Side-chain edits in a minibinder against a bacterial TIR domain

A phenylalanine projecting from a helix marked the centre of the site on the target, a bacterial TIR domain-containing protein. Around it lay a largely hydrophobic surface with charged edges, which an 82-residue minibinder met through its first and third helices.

Target sequence: MKPKIFISHKKEDTNKAEELSRYIENNYGFETYVDTLDIDLNKMTSITERIVTKLRGSTHLLVIFSEYTKKSMWVPFELGISYERGQGIGVFVNSRYISTPEYLNEFPELKSESDLDKYLDEVKKYPSYGLEGISLEESKLTVENSLRGSNYAREFIDNLKSKL

Starting binder sequence: MRISRETEELAYAYLRFLDRLEEDFEFLEEYNPELFEEFLELFNEFRDLVFEDADEDALQKVVFELMRTVFRIYRFQYELFR

Here is the predicted structure of the unmutated complex.
Amino acid sequence: MKPKIFISHKKEDTNKAEELSRYIENNYGFETYVDTLDIDLNKMTSITERIVTKLRGSTHLLVIFSEYTKKSMWVPFELGISYERGQGIGVFVNSRYISTPEYLNEFPELKSESDLDKYLDEVKKYPSYGLEGISLEESKLTVENSLRGSNYAREFIDNLKSKL
Amino acid sequence: MRISRETEELAYAYLRFLDRLEEDFEFLEEYNPELFEEFLELFNEFRDLVFEDADEDALQKVVFELMRTVFRIYRFQYELFR
Repeated sequence: MKPKIFISHKKEDTNKAEELSRYIENNYGFETYVDTLDIDLNKMTSITERIVTKLRGSTHLLVIFSEYTKKSMWVPFELGISYERGQGIGVFVNSRYISTPEYLNEFPELKSESDLDKYLDEVKKYPSYGLEGISLEESKLTVENSLRGSNYAREFIDNLKSKL
Repeated sequence: MRISRETEELAYAYLRFLDRLEEDFEFLEEYNPELFEEFLELFNEFRDLVFEDADEDALQKVVFELMRTVFRIYRFQYELFR
């Protein structure tokens, strides 16, 4: 599967998200999908559709973290799903003055455009897991893919953090 | 630590969302009680943190773990009812 990077962001970070999308597509040739974190939980009856259709199709997650996301619980929402699915995760910190919450210590924090290039180099090395090419036999999917998915995410994170 | 009004409103929206999921996940009592208990423990932890007015970092940490569990439940449900 070719790399497909889901770029997740708050509405206030739209210009940065589009800038990163253009940079990634122009300089690395990866496909990107840009979407906002601004979902009304009171109307969120289609979480399954979002998880199954959009995140299943992507191989990597790039979250734009800023002062606009610091008080939002959307970042841990997306990261929990992505980690368990086994995606290559990076967190782009779109402000040099914000502190990040403790749970983000588990993830690669990209604090510069040079860090972004390191993330994209890892995407090139590890373009996909075969999650979409794996048979969906019920018992095997429940155990083996969960373990394989989490291992892939951890490998990607560990390799990238060693280079930051 | 005192949370913002926006965080408080989102936390209560999360509580309503999790109430719906608990109802949807009742089938787990029969089919995977260990996974259901994992969800219930995390939901209770989140609820307690909201009522204790815990800070945003504590809430965010539990949301991360909750969503990992929720994804595993949806995957299990998909496999079971395909």

All structures and outcomes described here came from computation, and none from measurement. Each mutant was made from, and compared with, the best design so far, called the reference.

1. R68A removed a third-helix arginine that lay against target G80 and Y83 and formed a salt bridge with E84. The result was a large predicted loss, and the starting design remained the reference. Alanine reached only G80, suggesting that the charge pair, the contact with Y83, or both mattered.

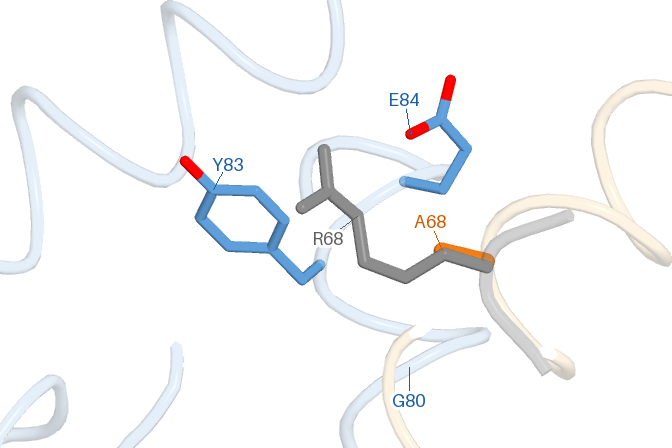
R68A beside target G80, Y83 and E84, with the old side chain in gray, the new one in orange and target residues in blue. In every panel, a dashed line is a polar contact in that particular model; the text goes by what most predictions agree on, which may be fewer bonds.

2. V63I and F71Y changed a valine touching target M73, P76 and F77 and a phenylalanine touching target I51, I81, E84 and R85. This mutant was predicted to bind more tightly and became the reference. Isoleucine kept the same partners, while tyrosine kept all but I51. A hydroxyl may suit the charged surroundings of E84 and R85, although this comparison alone could not separate the edits.

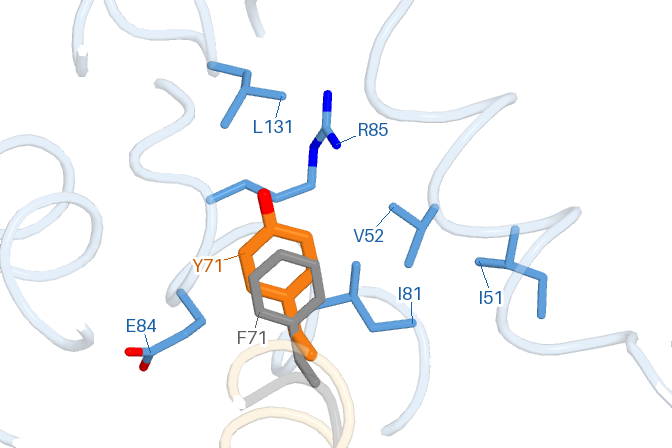
F71Y with target I51, I81, E84 and R85.

3. Y71N replaced the ring lying against target I81, E84 and R85, while E79Y replaced a glutamate that grazed target S139 and L141. Predicted binding fell sharply, and neither edit was kept. Asparagine retained only E84, and the new tyrosine merely brushed target L136 and T142. Loss of the ring at binder position 71 seemed the likelier cause, but was not isolated.

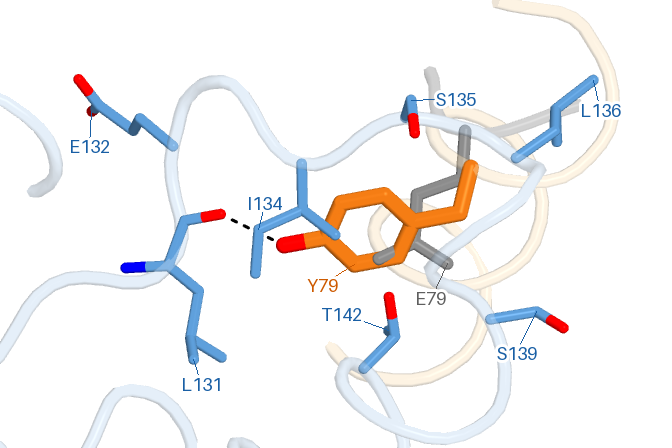
E79Y with target L136, S139 and T142.

4. A13H enlarged a first-helix alanine in faint contact with target L41 and N42. It gave a predicted loss and was discarded. Histidine settled against L41, but binder Y14 and F17 lost that residue, and binder R16 lost its hydrogen bond to N42. The added bulk probably disturbed its neighbours.

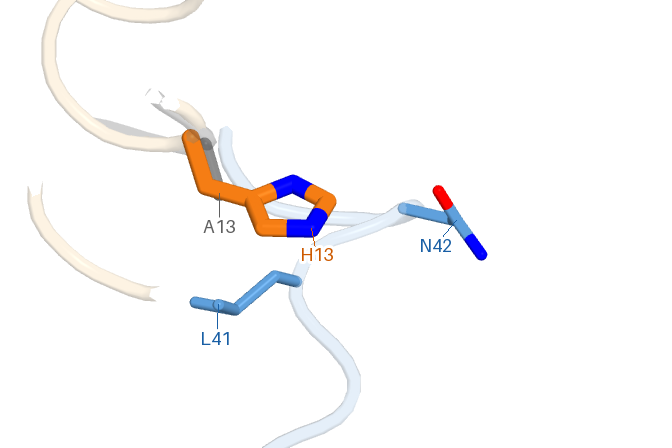
A13H with target L41 and N42.

5. I63M put a longer, unbranched chain where isoleucine met target M73, P76 and F77. The mutant was predicted to bind far more weakly, so isoleucine stayed. Methionine had the same partners, yet binder Y14 lost target F77 and binder R20 lost a hydrogen bond to the backbone of target L41. This spot may need a compact, branched shape as well as hydrophobicity.

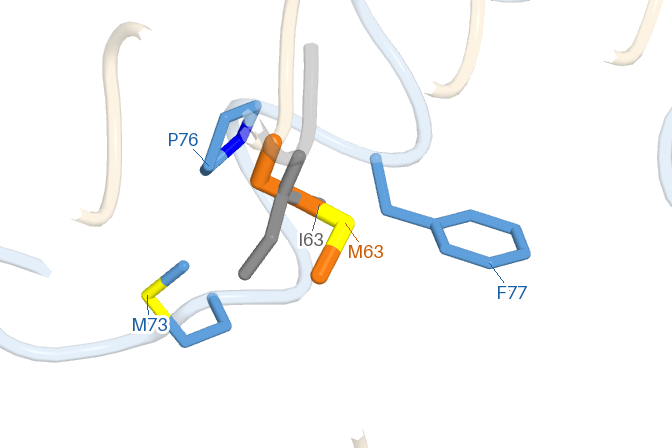
I63M with target M73, P76 and F77.

6. I63V restored the starting residue at the same contact with target M73, P76 and F77. Predicted binding was essentially unchanged, and the reference stood. Valine reached the same residues, so the extra methyl group appeared dispensable. Because this mutant differed from the start only by F71Y, it pointed to the tyrosine as the source of the earlier gain.

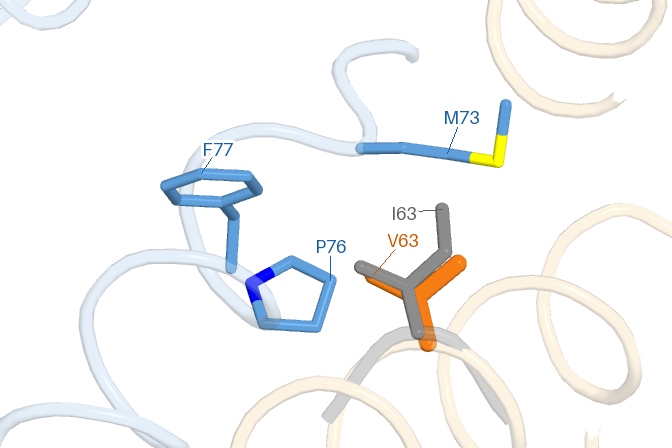
I63V with target M73, P76 and F77.

7. R68T shortened the arginine that rested on target G80 and Y83 and paired with E84. A predicted loss followed, and arginine was retained. Like alanine, threonine touched only G80. A small polar group apparently could not replace a chain long enough to cover Y83 and carry positive charge to E84.

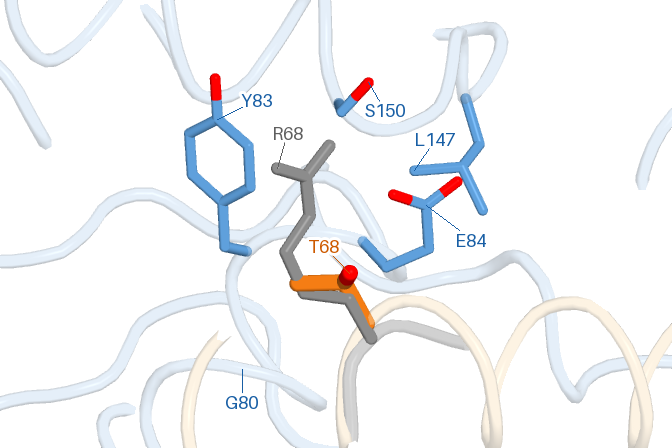
R68T with target G80, Y83 and E84.

8. F17V took away a first-helix ring that contacted target L41, I47 and F77. The mutant was predicted to bind more weakly and was set aside. Valine made no lasting contact with the target, and binder R20 lost its hydrogen bond to the L41 backbone. Valine was presumably too short to reach this hydrophobic patch.

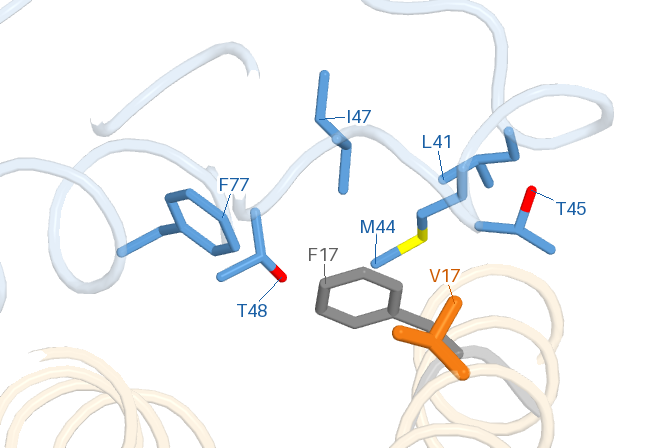
F17V with target L41, I47 and F77.

9. L10M altered a leucine against target M73 and W74, and R75H an arginine skimming target I134, S139, N145 and S146. Together they left predicted binding about level and were not adopted. Methionine added target L41, while histidine kept only a light contact with S139. Both positions seemed tolerant, though opposing effects could have cancelled.

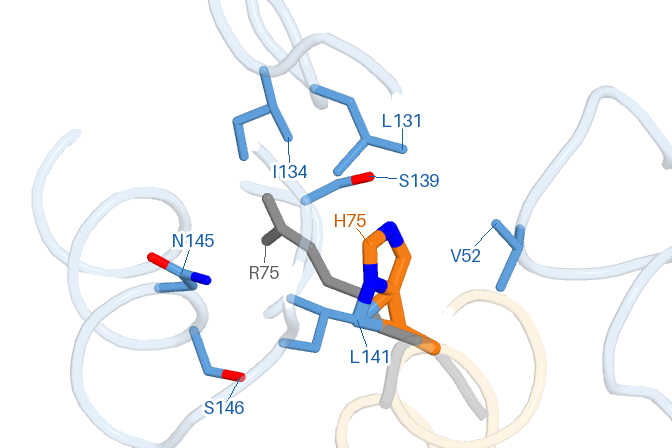
R75H with target I134, S139, N145 and S146.

10. F46L changed a phenylalanine at the fringe of target M73, and M67L a methionine lying across target F77, G80 and I81. The pair was rejected after a large predicted loss. Binder L46 had no persistent target contact, L67 lost G80, and the first helix gave up contacts with target L41 and N42. Branching at position 67 may have fitted poorly against the target helix, but either edit could have been responsible.

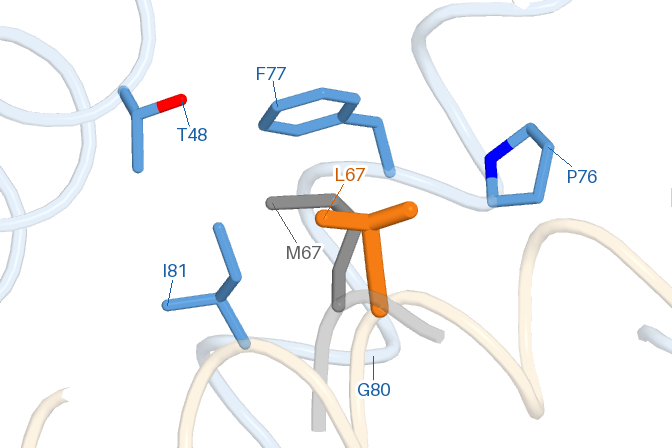
M67L with target F77, G80 and I81.

11. F17D and M67L replaced the ring touching target L41, I47 and F77 and the methionine touching target F77, G80 and I81. Binding was predicted to be much weaker, leaving the reference in place. The binder shifted: aspartate formed a hydrogen bond with the I47 backbone, leucine added target T48, and binder Y14 lost target M73. A charge in a hydrophobic patch was plausibly costly, although its effect could not be separated from that of M67L.

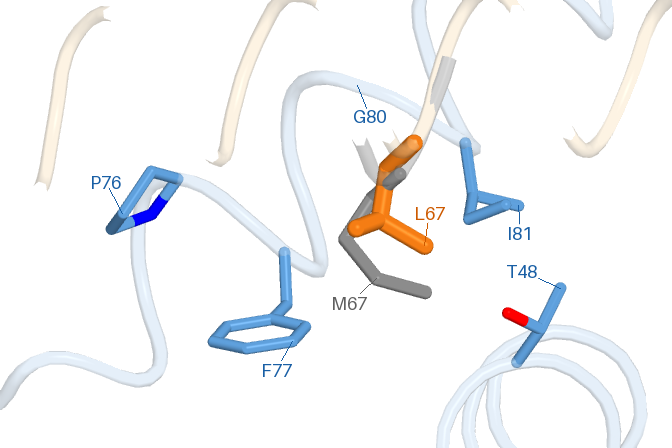
M67L with target T48, F77, G80 and I81.

12. M67G removed the side chain spanning target F77, G80 and I81 altogether. It produced a predicted gain, and the mutant became the reference. Glycine only grazed those residues, but binder F17 gained target W74, and binder D57 gained a hydrogen bond to the backbone of target E102, despite their like charges. Some first-helix contacts with target L41 and N42 disappeared. Removing bulk opposite G80, itself a glycine, may have let the helices settle together more favorably.

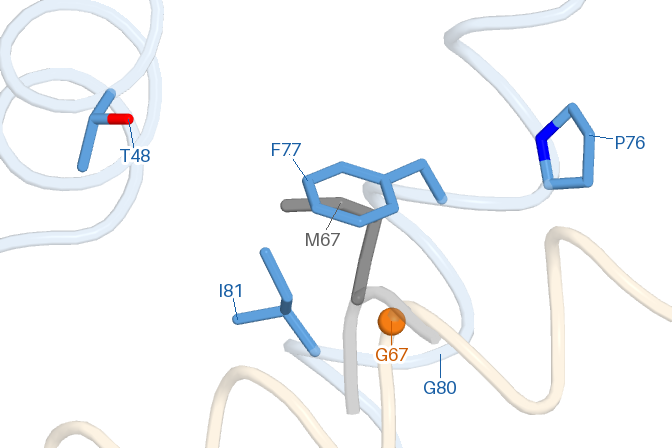
M67G with target F77, G80 and I81.

13. V70M lengthened a valine that touched target F77. The mutant was predicted to bind more weakly and was dropped. Methionine kept F77 and reached target T48, while binder F17 lost target W74. The longer chain may have disturbed the fit that followed M67G.

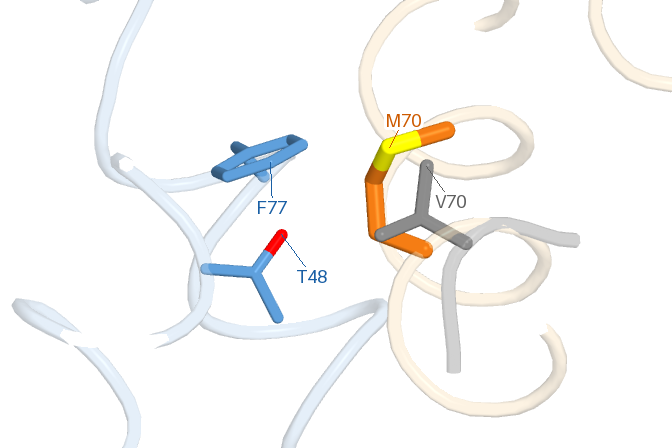
V70M with target T48 and F77.

14. L10A trimmed a leucine by now only loosely touching target L41, K71 and M73. The prediction hardly moved, and the reference was kept. Alanine still brushed M73, while binder L66 lost target F77. Leucine at position 10 appeared to contribute little in this arrangement.

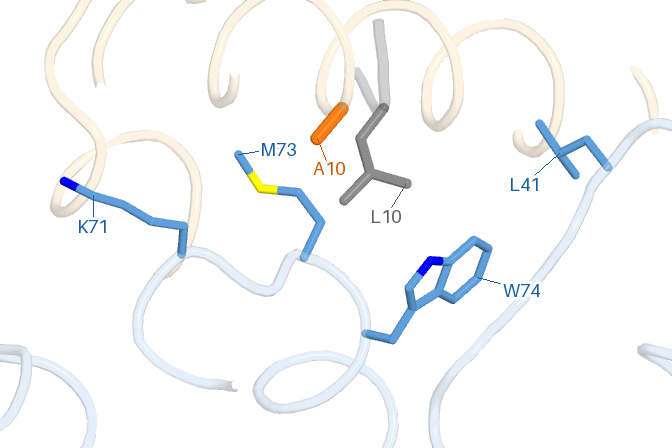
L10A with target L41, K71 and M73.

15. R2K exchanged a loop arginine that had no stable contact with the target. The edit was neutral in the prediction and was not carried forward. Lysine likewise found no partner, as expected away from the interface, and a new contact between binder R82 and target S139 brought no evident benefit.

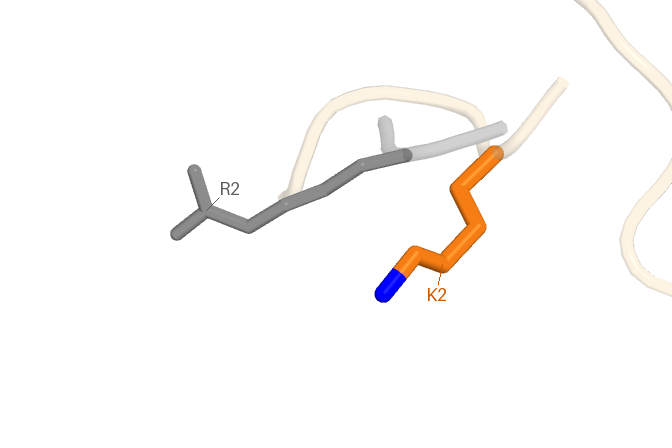
R2K, with no target residue near enough to be drawn.

16. Q60M replaced a glutamine that hydrogen-bonded to the backbone of target K70 and S72 and lay against P76 and Y103. Predicted binding stayed about the same, so glutamine remained. Methionine lost the hydrogen bonds but kept P76 and Y103 and added target M73. Hydrophobic contact may have compensated for the polar bonds.

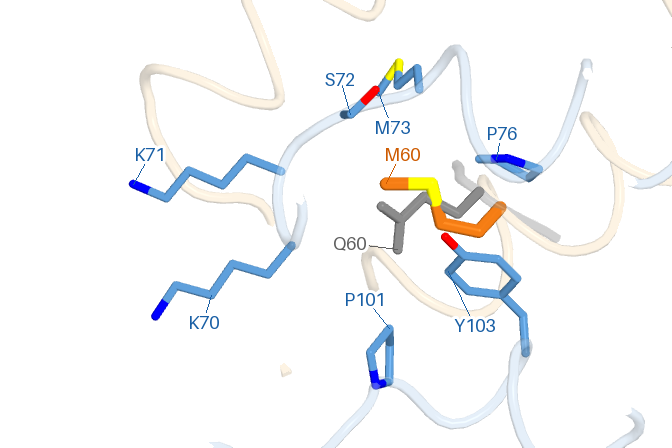
Q60M with target K70, S72, M73, P76 and Y103.

17. Y74K put a charged chain in place of a ring resting on target T48 and V52. There was no clear predicted gain or loss, and the reference held. Lysine formed a salt bridge with target E49 instead, probably trading one interaction for another of similar worth.

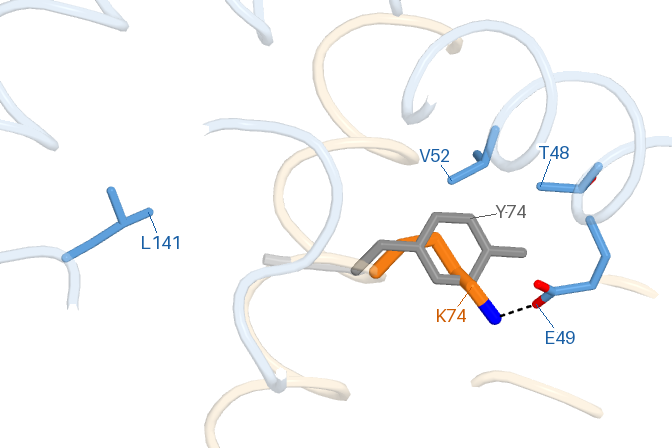
Y74K with target T48, E49 and V52.

18. L10I moved the branch point of the leucine that skirted target L41, K71 and M73. The mutant was predicted to bind about as tightly as the reference and did not replace it. Isoleucine met M73 more fully, and binder Y14, R16 and R20 regained contacts with target L41 and N42. The added contacts did not explain the flat outcome.

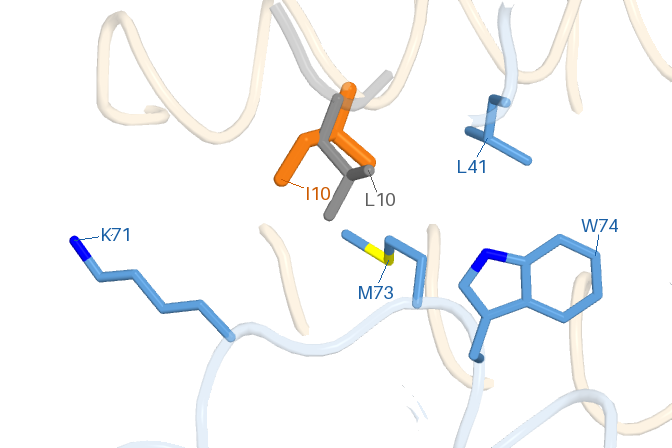
L10I with target L41, K71 and M73.

The best design overall was mutant 12, carrying V63I, M67G and F71Y. It was predicted to bind more tightly than the start, and its interface was modelled with confidence.

Final binder sequence: MRISRETEELAYAYLRFLDRLEEDFEFLEEYNPELFEEFLELFNEFRDLVFEDADEDALQKVIFELGRTVYRIYRFQYELFR

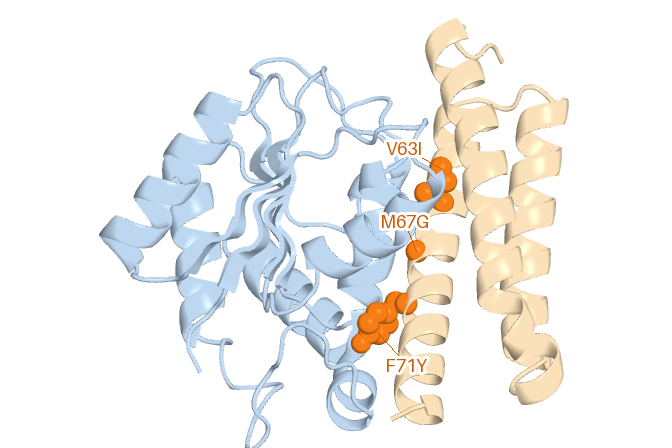
The final complex, with the target in pale blue, the binder in pale orange and the side chains that differ from the start as orange spheres.

The predictions favored a third helix fitted closely to the target surface from M73 to R85. On the binder, this meant valine or isoleucine at 63, glycine at 67 opposite target G80, arginine at 68 reaching target E84, and tyrosine at 71 against target I81, E84 and R85. From the first helix, they favored phenylalanine at 17 against target W74 and F77. Binder Y14, F64 and R72 also lined the interface but were never edited, while positions 2, 10, 60 and 74 tolerated the replacements tried. The predictions argued against methionine at 63 or 70, histidine at 13, and shorter side chains at 17, 68 and probably 71.